Q: Which surface of the target, the XisI protein from an Acidobacteriota bacterium, does this nanobody cover? Both chains are numbered sequentially, without an antibody numbering scheme.

Target: MDKSLNYREIIKSILSRYLEIDRQSPEEGIEYYLSCDDTNGHYIWGSIGWSKGRRARYVHAHLRIKNEKIWIETDLTEHGLANDLLENGVAKEDIVLAFQEPSMRRFNEFAVA

Starting nanobody: QVQLQESGGGLVQAGGSLRLSCAASGNTLHVLALGWYRQAPGKEREFVAAILWTGATEYADSVKGRFTISRDNAKNTVYLQMNSLKPEDTAVYYCASPRGKYWGQGTQVTVSS

A: It covers the N-terminus, the helix running through E9 to I21, and a patch from H79 to A91. All structures and outcomes here are computed, with no binding measured. Each design mutates the template, meaning the best sequence so far.

Q: The first design combines H30N, L52F and E58N. H30, in CDR1, touches the target's H79 and hydrogen-bonds to D84 and N88. In CDR2, L52 rests on the target's L5, E9 and I10, and E58 on S4. Is this a weaker or stronger partner?

A: Much weaker, the prediction suggests, with no reliable pose. Asparagine may fall short of D84, or phenylalanine may crowd the helix, but their effects cannot be separated.

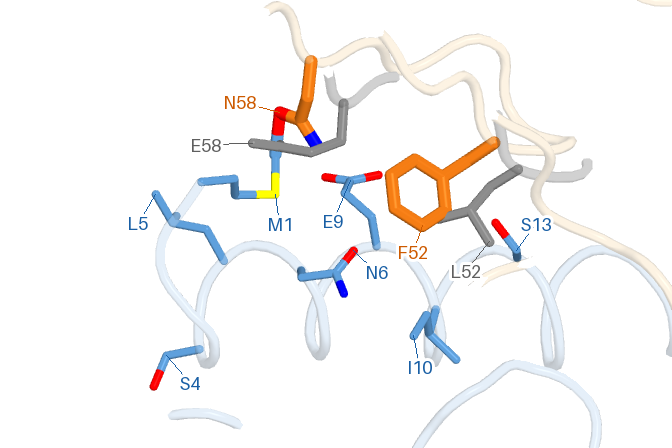
L52F and E58N near the target's S4, L5, E9 and I10, with old side chains gray, new ones orange and target residues blue. In every panel, a dashed line is a polar contact in that particular model; the discussion ignores those that don't recur across predictions.

Q: L32 in CDR1 lies against the target's I14, R17 and N88, E58 against S4, and P98 in CDR3 against M1, N88 and G89. Rate L32N with E58R and P98D: helps, hurts, or neutral?

A: Hurts badly, as modelled, and the binder's placement becomes uncertain. Putting polar groups where two nonpolar side chains packed is one plausible cost.

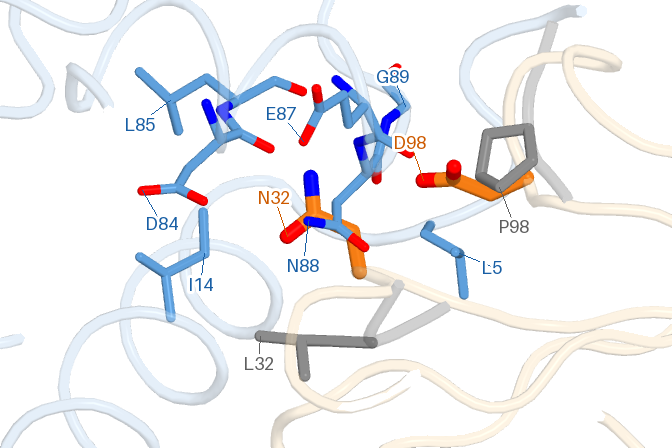
L32N and P98D, overlaid on the template's pose, near the target's I14, N88 and G89.

Q: In CDR2, W53 leans on the target's R17 and T54 hydrogen-bonds to S13. R99 in CDR3 bonds to the backbone of the target's V90. Are W53Y, T54S and R99E likely to make the binder stickier?

A: No, it is predicted to be far less sticky, with no convincing complex. Glutamate cannot donate arginine's hydrogen bond, though the smaller CDR2 side chains may also matter.

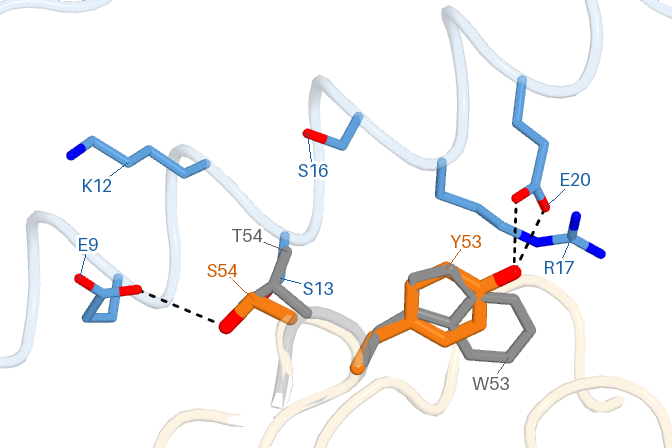
W53Y and T54S beside the target's S13 and R17.

Q: L32 both packs by the target's I14 and R17 and makes a backbone hydrogen bond to N88. Is binding lower or higher after L32Y alone?

A: Lower, by prediction, and the pose is doubtful. The space between these target residues probably suits leucine better than a long ring with a polar tip.

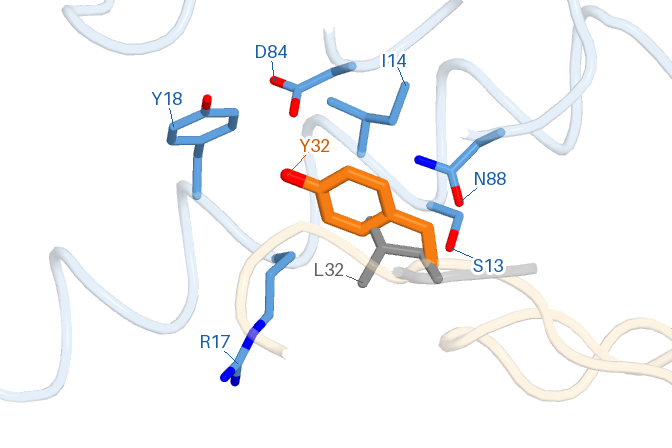
L32Y among the target's I14, R17 and N88.

Q: W53Q replaces the ring lying on the target's R17. If this variant were made, would it lose grip?

A: Yes, its predicted grip loosens sharply, leaving no dependable pose. Tryptophan offers arginine a broad aromatic face, which glutamine presumably cannot replace.

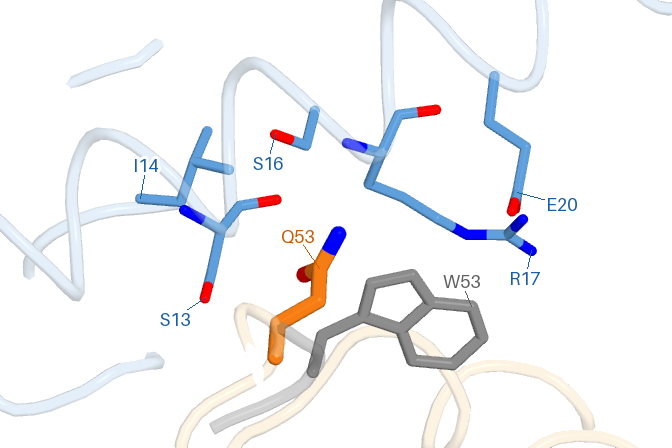
W53Q, overlaid on the template's pose, near the target's S13, R17 and E20.

Q: A33 in CDR1 sits on the target's N88 and bonds to it through the backbone, while K101 in CDR3 forms a salt bridge with E87. Would A33N with K101D bind weaker than the template, or stronger?

A: Far weaker, most likely, as the model finds no clear placement. Aspartate could repel E87, and asparagine may fit poorly at 33.

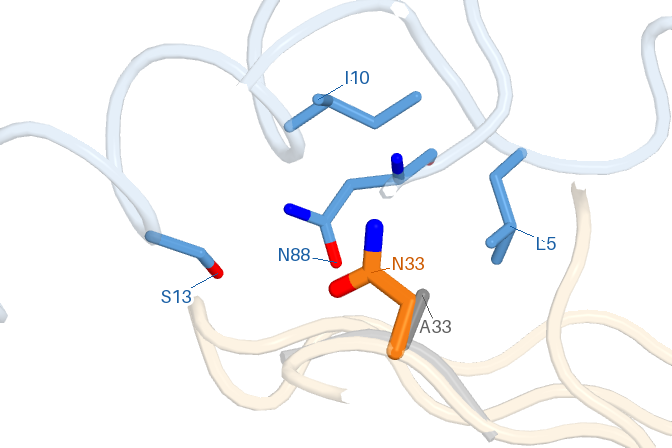
A33N, overlaid on the template's pose, near the target's L5, I10 and N88.

Q: H30 hydrogen-bonds to the target's D84, and R99 to the V90 backbone. Does H30L with R99W make a weaker or stronger partner?

A: Much weaker, it appears from the prediction, and no pose is trustworthy. Leucine's side chain cannot hydrogen-bond and tryptophan is rigid and uncharged, so both polar links may be lost.

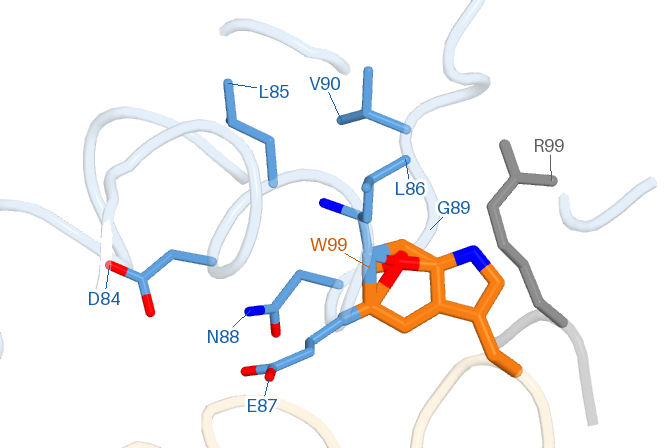
R99W beside the target's G89 and V90.

Q: L29 in CDR1 touches the target's R17 and I21, A33 touches N88, and W53 touches R17. How do L29Q, A33I and W53F rate together?

A: They hurt predicted binding, although a pose survives. Q29 leaves I21 and only grazes R17. I33 reaches the target's L5 and I10, F53 lies on S16 and R17, and R99 picks up G89. Meanwhile the binder's A50, T54 and A56 lose links to L5, S13 and E9. The lost packing may outweigh the gains.

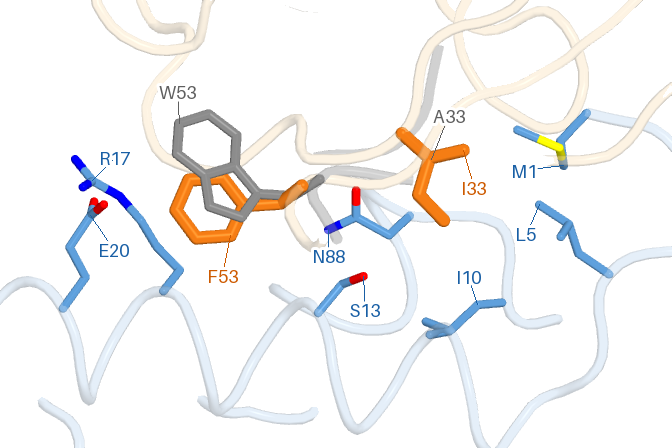
A33I and W53F with the target's L5, I10, R17 and N88.

Q: L32 sits by the target's I14, and A56 in CDR2 rests on E9. Is L32Y with A56K likely to be stickier?

A: No, far less sticky in the model, with the pose unresolved. The drop exceeds that of L32Y alone, suggesting that lysine adds a cost despite the acidic neighbor.

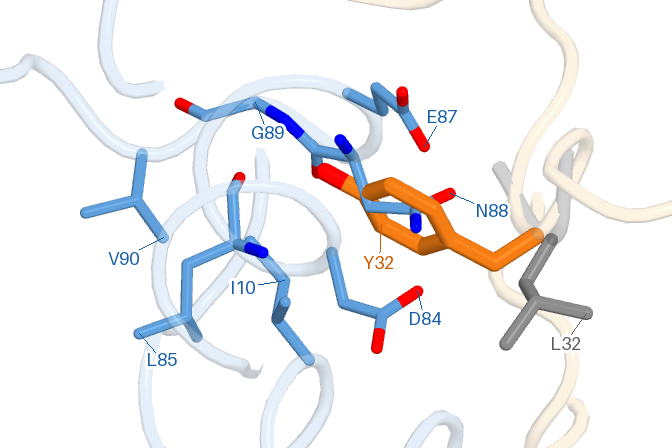
L32Y, overlaid on the template's pose, near the target's I10, D84 and N88.

Q: H30 contacts the target's H79 and D84, and E58 contacts S4. Is binding lower or higher after H30E with E58R?

A: Much lower, as computed, with no settled pose. Glutamate would face the like-charged D84, though E58R may share the blame.

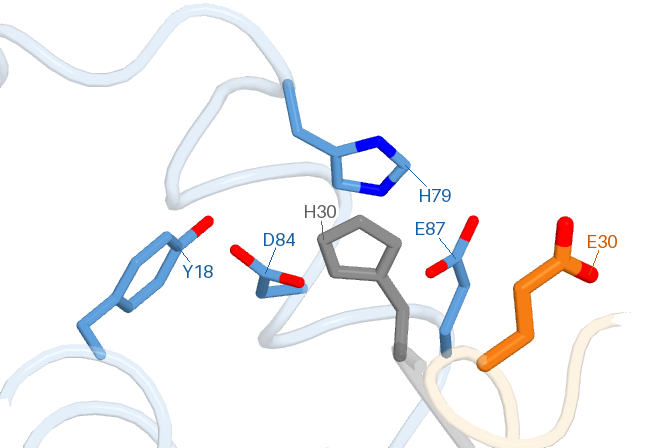
H30E, overlaid on the template's pose, near the target's H79 and D84.

Q: A56R alone puts arginine where alanine meets the target's E9. Would the binder lose grip?

A: Yes, a large loss is predicted, and its position becomes unclear. Opposite charges might attract, but as with lysine, there may be too little room for a long side chain.

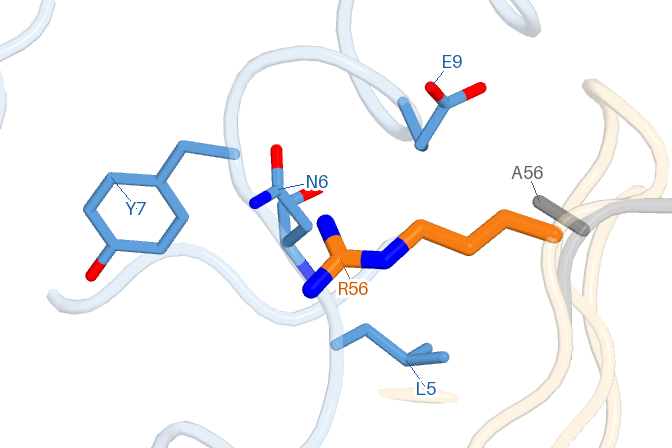
A56R, overlaid on the template's pose, near the target's L5, N6 and E9.

Q: R99I changes the residue bonded to the target's V90 backbone. Would it bind weaker than the template, or stronger?

A: Far weaker, the model suggests, with no credible pose. Isoleucine, like glutamate and tryptophan, lacks arginine's long, positively charged hydrogen-bond donor, which this loop seems to favor.

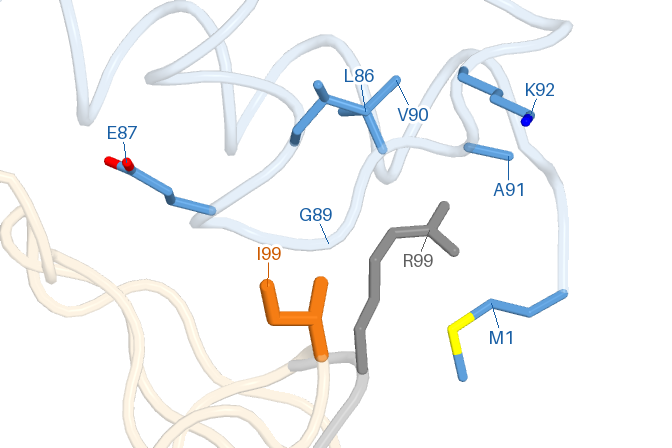
R99I near the target's G89, V90 and A91.

Q: W53 covers the target's R17. Is the W53N variant a weaker or stronger partner?

A: Much weaker in the prediction, again without a firm pose. The agreement with W53Q suggests that a small amide is no substitute for the large ring.

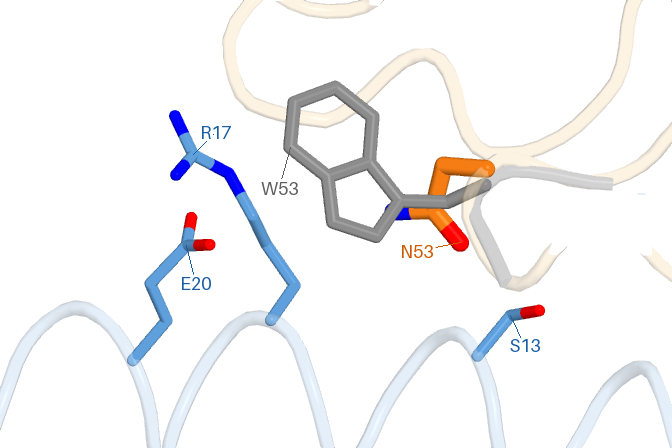
W53N, overlaid on the template's pose, by the target's S13, R17 and E20.

Q: L29 rests on the target's R17 and I21, A33 on N88, and S97 in CDR3 just brushes M1. Rate L29F with A33V and S97T.

A: Helps, as modelled, so this becomes the template. F29 keeps R17 and I21 and adds the target's Y18, V33 holds N88, and T97 has no lasting contact. T54 gains the target's K12, while F47 leaves S4 and both A50 and L52 lose their packing against L5. Broader aromatic packing at 29 could explain the gain, but no design isolates it.

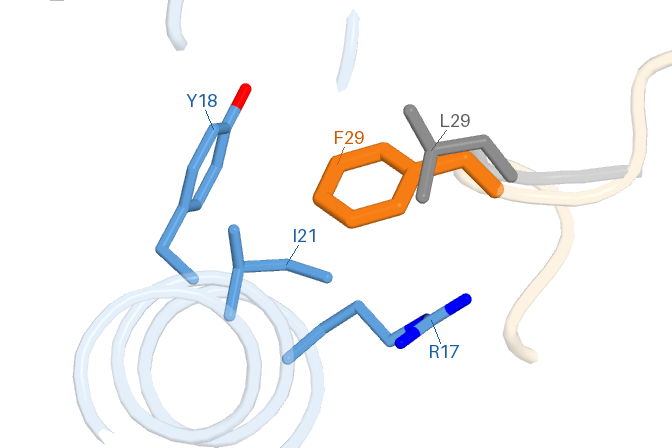
L29F against the target's R17, Y18 and I21.

Q: T97 makes no consistent contact with the target. Is reverting it with T97S likely to make the binder stickier?

A: Yes, it is predicted to be stickier, and the reversion is carried forward. S97 only skims the target's M1, but V33 now packs against M1, the binder's Y37 bonds to its backbone, and K101 pairs with E87. The benefit looks indirect, perhaps because serine lets neighboring residues settle.

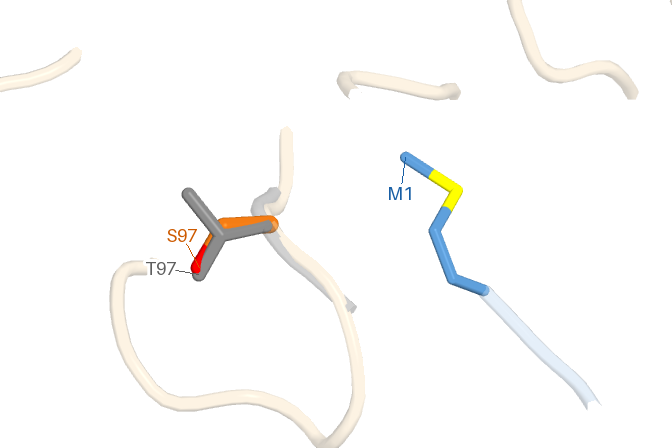
T97S near the target's M1.

Q: L52 now touches the target's E9 and I10, and P98 touches M1, N88 and G89. Is binding lower or higher after L52G with P98Q?

A: Higher, by prediction, and both join the template. Q98 hydrogen-bonds to the target's S4 and keeps N88 and G89, while G52 hardly touches L5 and S13. W53 gains a backbone bond to S13, V33 trades M1 for L5, and F47 meets K3, though L32's packing on N88 and Y37's bond to M1 are lost. Glycine may let CDR2 settle against the helix while glutamine adds a polar anchor, but neither is tested alone.

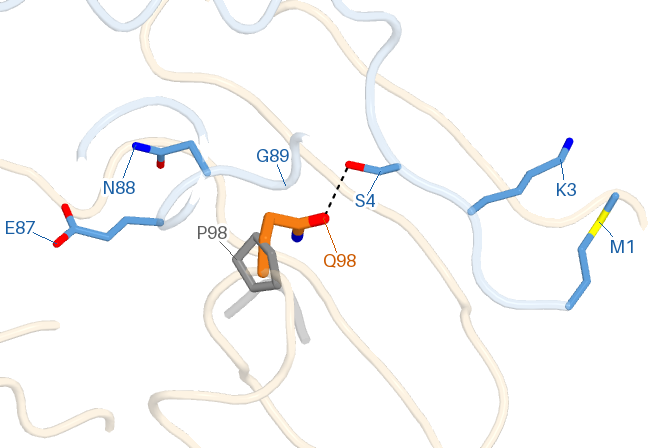
P98Q among the target's S4, N88 and G89.

Q: Here A50 in CDR2 grazes the target's L5, T54 touches K12 and makes a backbone bond to S13, and K101 is only loosely near E87. Would A50S, T54H and K101P loosen the grip?

A: Yes, greatly, in the model, which cannot place the binder with confidence. Histidine may crowd the helix, or proline may distort CDR3.

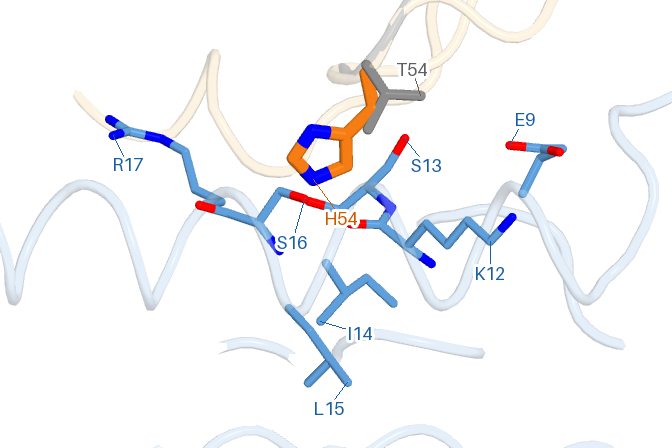
T54H, overlaid on the template's pose, near the target's K12 and S13.

Q: V33 sits between the target's L5 and N88, and T54 lies by K12 and S13. Would V33R with T54G bind weaker or stronger?

A: Far weaker is the expectation, with no reliable pose. Arginine probably overfills valine's space, and glycine gives up the side chain beside K12.

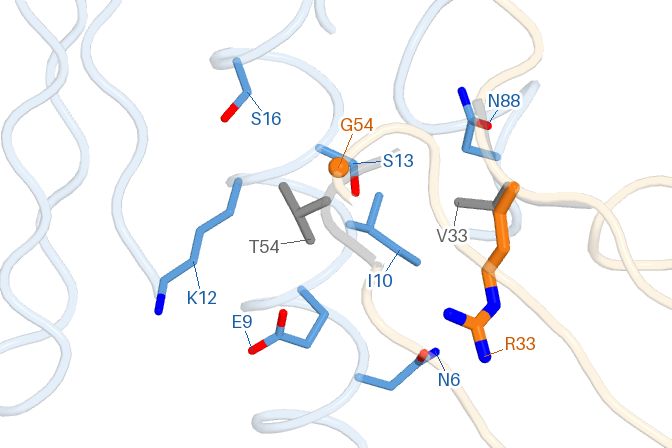
V33R and T54G near the target's I10, K12, S13 and N88.

Q: V33 contacts the target's L5 and N88, G52 lightly meets L5 and S13, and E58 touches S4 and forms a salt bridge with K3. Do V33I, G52R and E58D make a weaker or stronger partner?

A: Much weaker, as predicted, and the pose is uncertain. Arginine may not fit where glycine sits, and the shorter aspartate may miss K3.

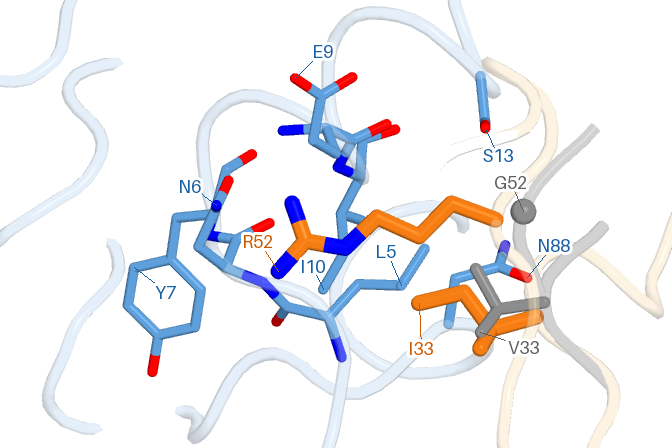
V33I and G52R, overlaid on the template's pose, near the target's L5, I10, S13 and N88.

Q: Which design is best overall?

A: The one carrying L29F, A33V, L52G and P98Q, predicted to bind far better than the start, with a confidently modelled interface.

Final nanobody: QVQLQESGGGLVQAGGSLRLSCAASGNTFHVLVLGWYRQAPGKEREFVAAIGWTGATEYADSVKGRFTISRDNAKNTVYLQMNSLKPEDTAVYYCASQRGKYWGQGTQVTVSS

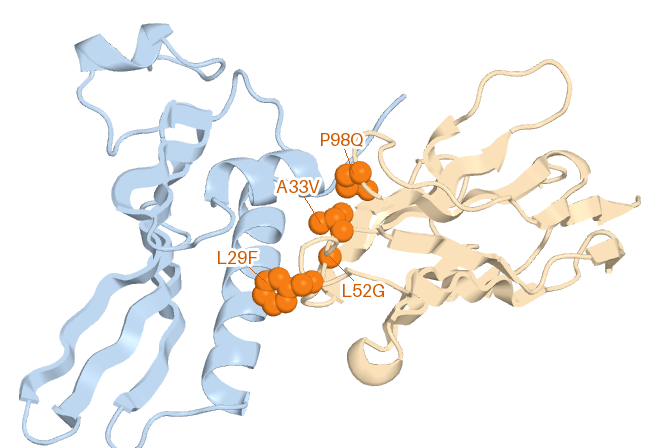
The final complex, with the target pale blue, the binder pale orange and side chains that differ from the start as orange spheres.

Q: What does this target want from a binder?

A: Along the target's first helix, the predictions favor nonpolar and aromatic packing: F29 on R17, Y18 and I21, L32 by I14, and W53 over R17 with a hydrogen bond to E20. Compact residues appear to suit binder positions 33, 52, 54 and 56.

Around that packing, they favor polar anchors: H30 to the target's D84, Q98 to S4, E58 to K3, and backbone bonds from CDR1 to N88. They also favor keeping S97, and R99 beside the target's G89 and A91.

Single mutations argue against amides at 53, tyrosine at 32, arginine at 56, threonine at 97 and isoleucine at 99. Combined mutations suggest, less firmly, avoiding long charged side chains at 33 and 52, and acids facing the target's D84 or E87.